A phenylalanine on one strand of the target, ringed by three aromatic side chains from the binder, is the landmark of this site. The target is the PadR N-terminal domain-containing transcription regulator from an archaeon, and the binder is a nanobody. Every structure and binding verdict here comes from computation rather than experiment.

Target sequence: MRGLLSFLILFLLSKRELNGDELACELERRRGVKPNPGTIYPALKELLRRGHVVFTAKGKQKVYRLTPSGLKSLKTAVALFKKTFSDVFACE

Starting binder: EVQLVESGGGLVQAGGSLRLSCVASGIIVSLHTMAWYRQPPGNERDWVATIRGDDTHYADSVKGRFTVSRDNAKNTLYLQMNSLEPEDTATYYCWDADNDIWGQGTLVTVSS

Backbone model:
Amino acid sequence: MRGLLSFLILFLLSKRELNGDELACELERRRGVKPNPGTIYPALKELLRRGHVVFTAKGKQKVYRLTPSGLKSLKTAVALFKKTFSDVFACE
Amino acid sequence: EVQLVESGGGLVQAGGSLRLSCVASGIIVSLHTMAWYRQPPGNERDWVATIRGDDTHYADSVKGRFTVSRDNAKNTLYLQMNSLEPEDTATYYCWDADNDIWGQGTLVTVSS
Repeated sequence: MRGLLSFLILFLLSKRELNGDELACELERRRGVKPNPGTIYPALKELLRRGHVVFTAKGKQKVYRLTPSGLKSLKTAVALFKKTFSDVFACE
Repeated sequence: EVQLVESGGGLVQAGGSLRLSCVASGIIVSLHTMAWYRQPPGNERDWVATIRGDDTHYADSVKGRFTVSRDNAKNTLYLQMNSLEPEDTATYYCWDADNDIWGQGTLVTVSS
């Protein structure tokens, strides 16, 4: 899953529609490092390929949103993440 | 050079059917994620359907009425549109997700 990045993109889009710049800003807030275009776009392409994310084209901007299948994928990933790393979070 | 050319648009009565074609060159359609988007008059271009391999996905507004498919021998993507409604009036665009390339669009007008 382009690991954690794809998960965070699904999570952010579950909250509202975002364009690429807004996604980059939100990812920076949570990770402390702004991802470059070469990192975000491949993750978005994979999510588009899977039908989890789609967009509305507004001029040159793409405004991304989650599909129902994307929301289902997010919920599955959250459950698996909690199960896999529950002891890590408990040690905090 | 990647090119996508849509055709098959026109004027049709509500309840009618149309099949749109998107002929591709410079790519092998079956190896790419391909999609149909549409732009109603005065609105933004928005998603209709996606095909990758045997996986297809549809916007809720077109499910059960529209079918995306392809003909590998002709390197052509299709959109079969049935039970057309006036709200389906739009310019329809073929999109190659892998290259982020659009066709020129084909106009579909559905009269009531």

Residues are numbered sequentially along each chain, not by an antibody scheme. The landmark is target F55, met by binder Y37, W95 and W102. Nearby, binder R45 pairs its backbone with target A57, and binder D46 forms a salt bridge with target R65. The CDR loops face a target helix bearing K45 and R49. Each design is made from the best design so far and compared with it, and only improvements are carried forward.

Q: Binder T50, in CDR2, just grazes target L48. Is T50F predicted to strengthen binding?

A: No, predicted binding gets weaker. The ring lies against target L48, V54 and F55, but the binder sits differently. These hydrophobic neighbours suit phenylalanine, yet its bulk probably cannot fit the original arrangement.

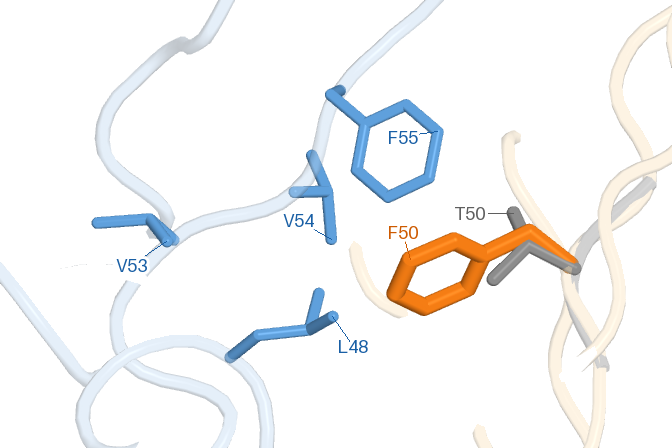
T50F near target L48, V54 and F55, with the old binder laid onto the new pose; in close-ups the old side chain is gray, the new one orange and target residues blue. Throughout, dashed lines are the polar contacts of just the one model drawn; the description keeps to bonds found in a majority of the models.

Q: Binder T33, in CDR1, rests against target R49. Does T33Y favour predicted binding or disfavour it?

A: It disfavours it. Tyrosine touches target L48 and R49 and hydrogen-bonds to the L48 backbone. The added contacts do not explain the loss, though the ring may crowd the helix.

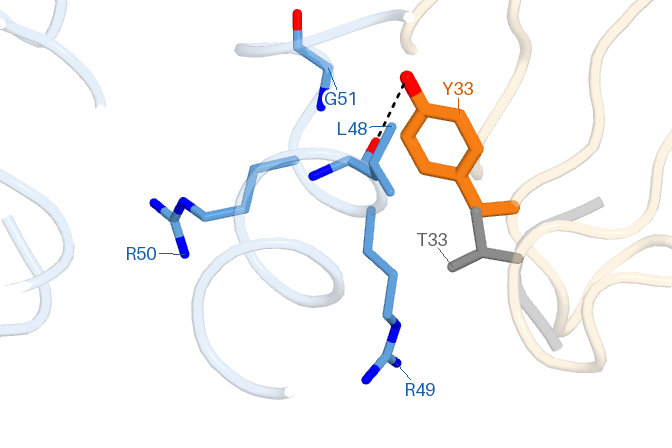
T33Y beside target L48, R49, R50 and G51.

Q: Binder A97, in CDR3, lightly brushes target K45. State whether A97Y is expected to be favourable or unfavourable for binding.

A: Strongly unfavourable. The binder can no longer be placed reliably on the target. A likely reason is too little room for a ring where alanine's methyl group sat.

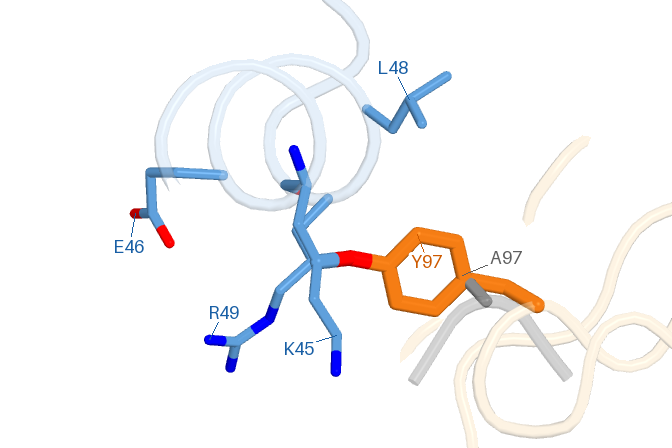
A97Y near target K45, L48 and R49.

Q: Binder A97 makes only that faint contact with target K45. Is the A97N design predicted to improve on the best design so far?

A: No, they are roughly equal, so alanine stays. Asparagine hydrogen-bonds to the backbone of target K45. A modest polar group seems to fit, but its bond may only repay the cost of shedding water.

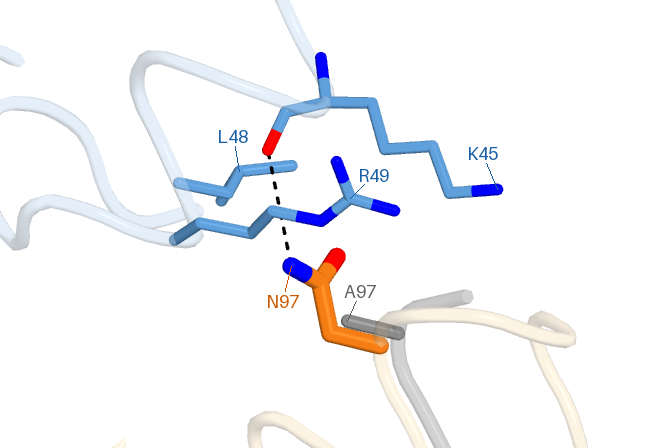
A97N near target K45, L48 and R49.

Q: Binder D98, in CDR3, forms a salt bridge with target R49 and a backbone hydrogen bond to target K45. Is D98N expected to strengthen binding?

A: No, predicted binding gets much weaker, and no dependable binding arrangement emerges. Asparagine has nearly the shape of aspartate without its charge, which suggests that the charge facing R49 is an anchor.

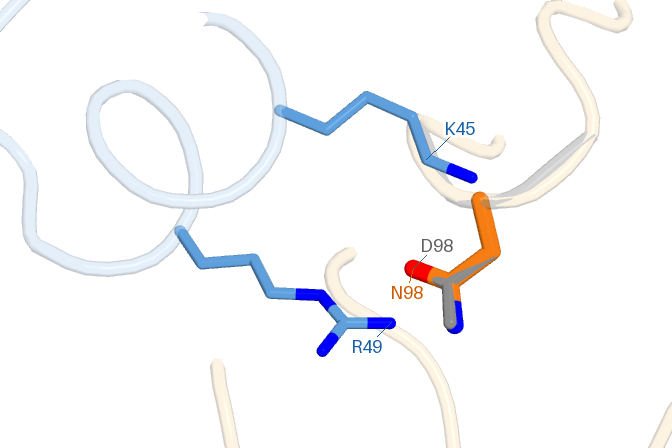
D98N near target K45 and R49, with the variant laid onto the earlier design's pose.

Q: Binder T33 sits against target R49. Does the replacement T33K favour modelled binding or disfavour it?

A: It strongly disfavours it, leaving the binder's placement uncertain. Lysine is long for a position this close to the helix, and repulsion from R49 may add to the difficulty.

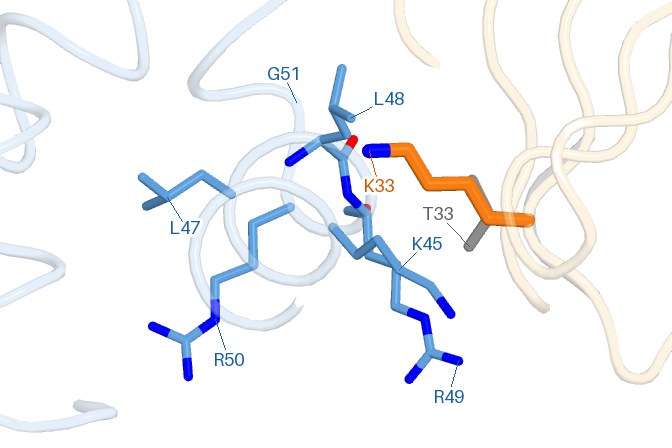
T33K near target K45, L48, R49 and R50, with the variant laid onto the earlier design's pose.

Q: In CDR3, binder W95 leans on target F55, while binder D98 engages target K45 and R49. State whether W95F together with D98E is predicted to be favourable or unfavourable.

A: Neither; the pair looks neutral and is not kept. Binder F95 still meets target F55, and binder E98 retains both the salt bridge and the backbone hydrogen bond. Preserving a ring and an acid appears sufficient, although opposing effects could cancel.

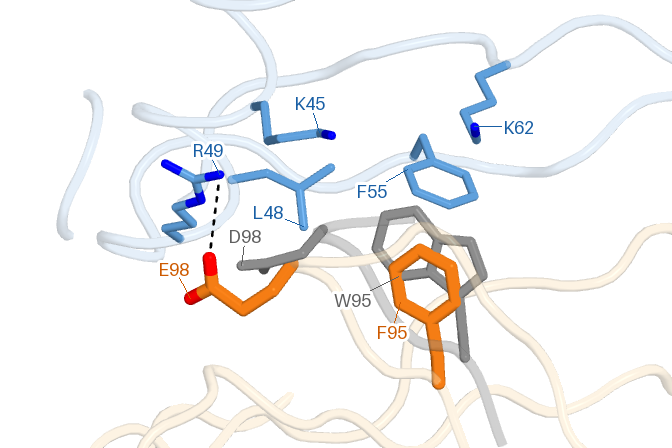
W95F and D98E with target K45, R49 and F55.

Q: Binder D100, in CDR3, forms a salt bridge with target K62. Is the D100E design a predicted improvement?

A: No, it is roughly equal, and aspartate stays. Glutamate gives up the bridge and only skims target K45. Elsewhere, binder R52 gains contact with target R50, and binder D98 with target R49, perhaps offsetting the loss.

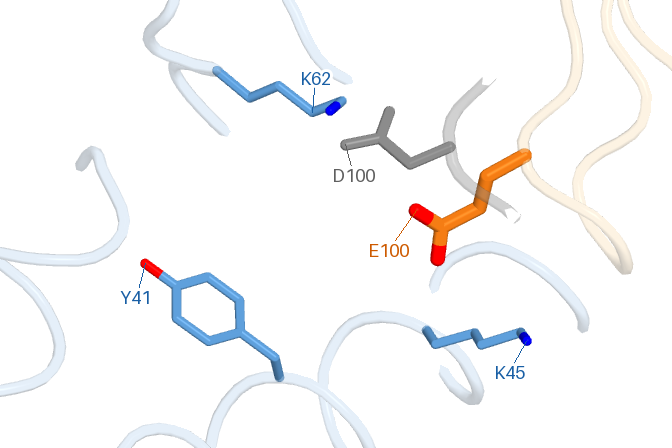
D100E near target Y41, K45 and K62.

Q: Binder T33 lies alongside the positively charged target R49. Is T33E predicted to strengthen binding?

A: No, predicted binding gets much weaker, with no trustworthy model of the complex. Both charges and an aromatic ring have now fared worse than threonine. All three replacements are larger, so size or shape probably matters more here than charge.

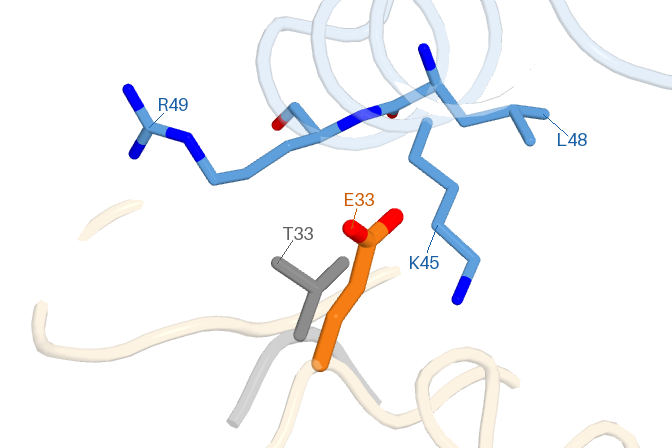
T33E near target K45, L48 and R49.

Q: Binder H57, in CDR2, touches target G51, in a loop. Does H57N favour predicted binding or disfavour it?

A: It favours it, and this becomes the best design so far. Asparagine nestles against target T67 and P68 and hydrogen-bonds to the backbone of target S69. Binder E44, W47 and R52 gain contacts with target A57, T67 and R50 respectively, while binder D98 loses its backbone bond to target K45. The compact amide probably suits the start of the P68 helix, where backbone groups lack their usual partners.

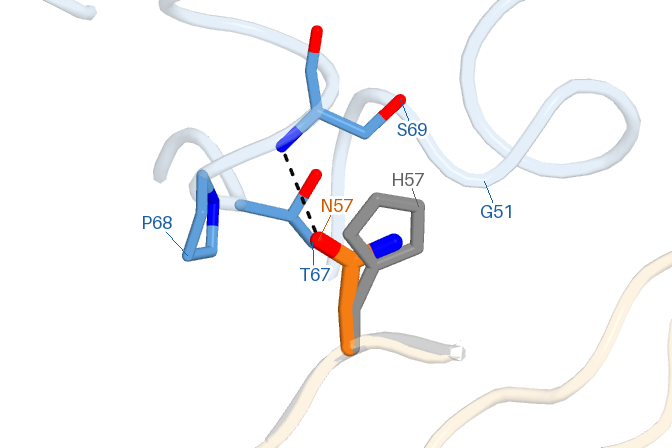
H57N with target G51, T67, P68 and S69, with the old binder laid onto the new pose.

Q: Binder Y58, in CDR2, has no lasting contact with the target. State whether Y58K is expected to be favourable or unfavourable for binding.

A: Unfavourable. Lysine makes no persistent contact either, but neighbouring binder N57 loses its hold on target T67, P68 and S69. The tyrosine may support the local shape that presents N57.

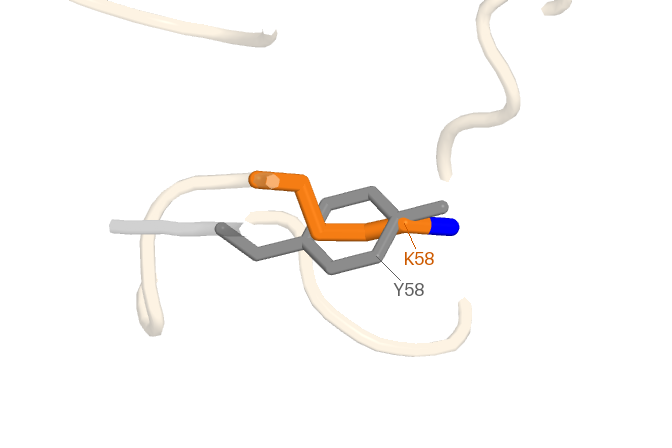
Y58K, with no target residue close enough to be drawn.

Q: With N57 in place, binder D100 now only brushes target K62. Is D100E predicted to improve on the best design so far?

A: Yes, it is an improvement and is carried forward. Glutamate again makes only glancing contact with target K45, so the contacts do not explain the gain. One possibility is that this time there is no salt bridge to surrender.

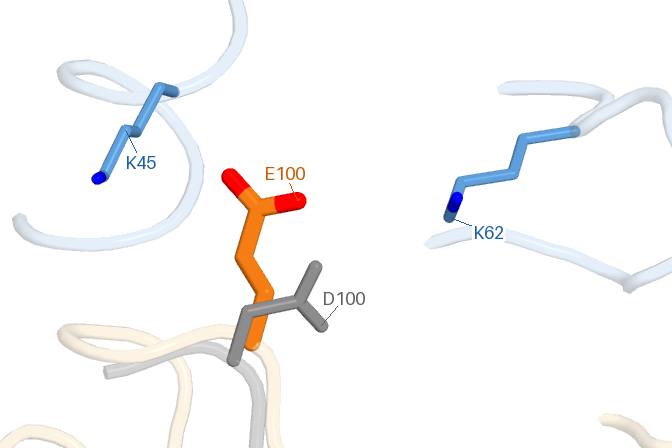
D100E near target K45 and K62.

Q: Binder R52, in CDR2, hydrogen-bonds to the backbone of target R49 and rests against target R50. Is R52M predicted to strengthen binding?

A: No, predicted binding gets weaker. The binder shifts to another orientation, with methionine against target L48, V54 and F55. As with T50F, a bulky hydrophobic group may draw CDR2 toward this patch at the expense of the original fit.

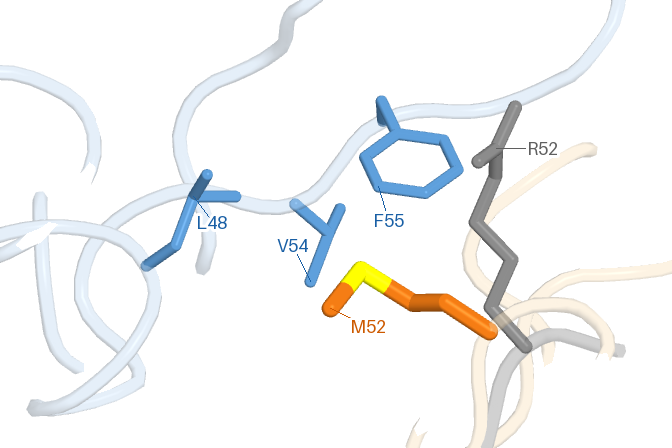
R52M with target L48, V54 and F55, with the old binder laid onto the new pose.

Q: Binder R52 contacts target R49 and R50, and binder D55, also in CDR2, hydrogen-bonds to target S69. Does R52A together with D55E favour modelled binding or disfavour it?

A: It favours it, and both replacements are carried forward. Binder A52 lightly touches target R49, R50 and G51, while binder E55 keeps the bond to target S69. Removing a long positive side chain from beside two arginines may help, but this design alone cannot divide the credit.

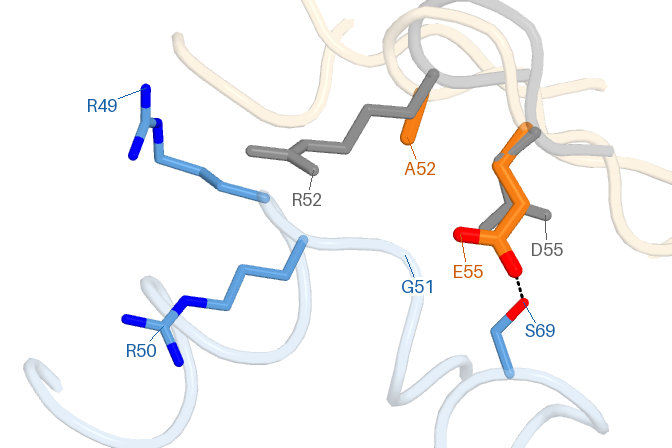
R52A and D55E with target R49, R50, G51 and S69.

Q: Binder E55 hydrogen-bonds to target S69. State whether E55D is predicted to be favourable or unfavourable for binding.

A: Neither; it looks neutral, so glutamate stays. Aspartate makes the same bond. Since either acid serves, the preceding gain probably comes mainly from R52A.

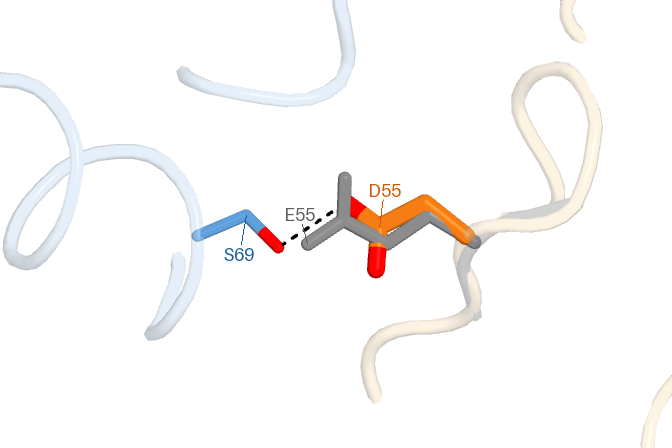
E55D beside target S69.

Q: Binder A52 grazes target R49, R50 and G51, and binder E55 bonds to target S69. Would a design with both A52G and E55N be a predicted improvement?

A: No, it is a step backward. Glycine has no consistent target contact, and asparagine loses the S69 bond, merely brushing target R50. A looser loop, the missing acid, or both could be responsible.

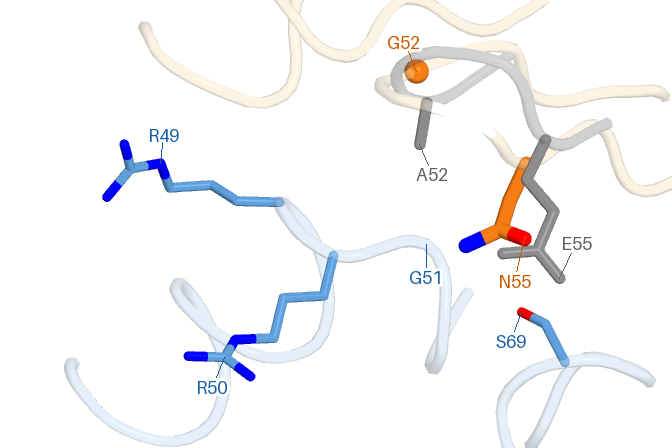
A52G and E55N with target R49, R50, G51 and S69.

The best design overall carries R52A, D55E, H57N and D100E. Its predicted binding is far better than that of the starting binder, and its interface is modelled with confidence.

Final binder: EVQLVESGGGLVQAGGSLRLSCVASGIIVSLHTMAWYRQPPGNERDWVATIAGDETNYADSVKGRFTVSRDNAKNTLYLQMNSLEPEDTATYYCWDADNEIWGQGTLVTVSS

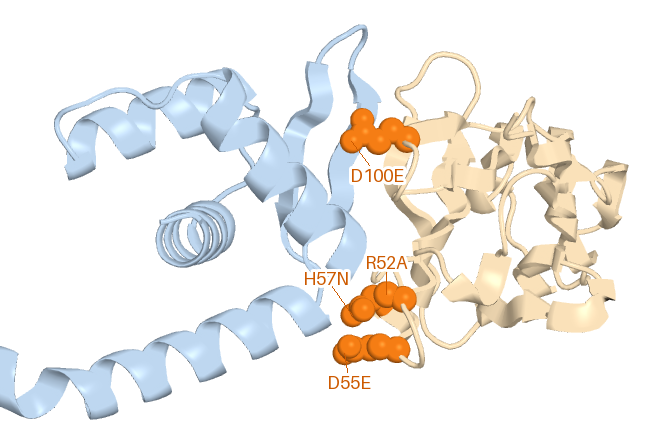
The whole final complex, with the target pale blue, the binder pale orange and side chains that differ from the start as orange spheres.

The predictions favour an aromatic cluster of binder Y37, W95 and W102 around target F55, with binder W47 against target V54 and T67. Binder E44, R45 and D46 hold target residues 56 to 58, and D46 bridges to target R65. Of these binder positions only 95 is varied, so the rest are supported by their modelled contacts alone.

Against the helix bearing target R49, the predictions favour an acid at binder 98, threonine at binder 33 and alanine at binder 52. Binder 97 accepts alanine or asparagine. Near target S69, they favour asparagine at binder 57, with Y58 retained beside it and either acid at binder 55. Glutamate at binder 100 helps only in the design that already has N57.

The changes predicted to be worth avoiding are removing the charge at binder 98, enlarging binder 33, putting a ring at binder 97, and adding bulky hydrophobic groups at binder 50 or 52 that reposition the nanobody.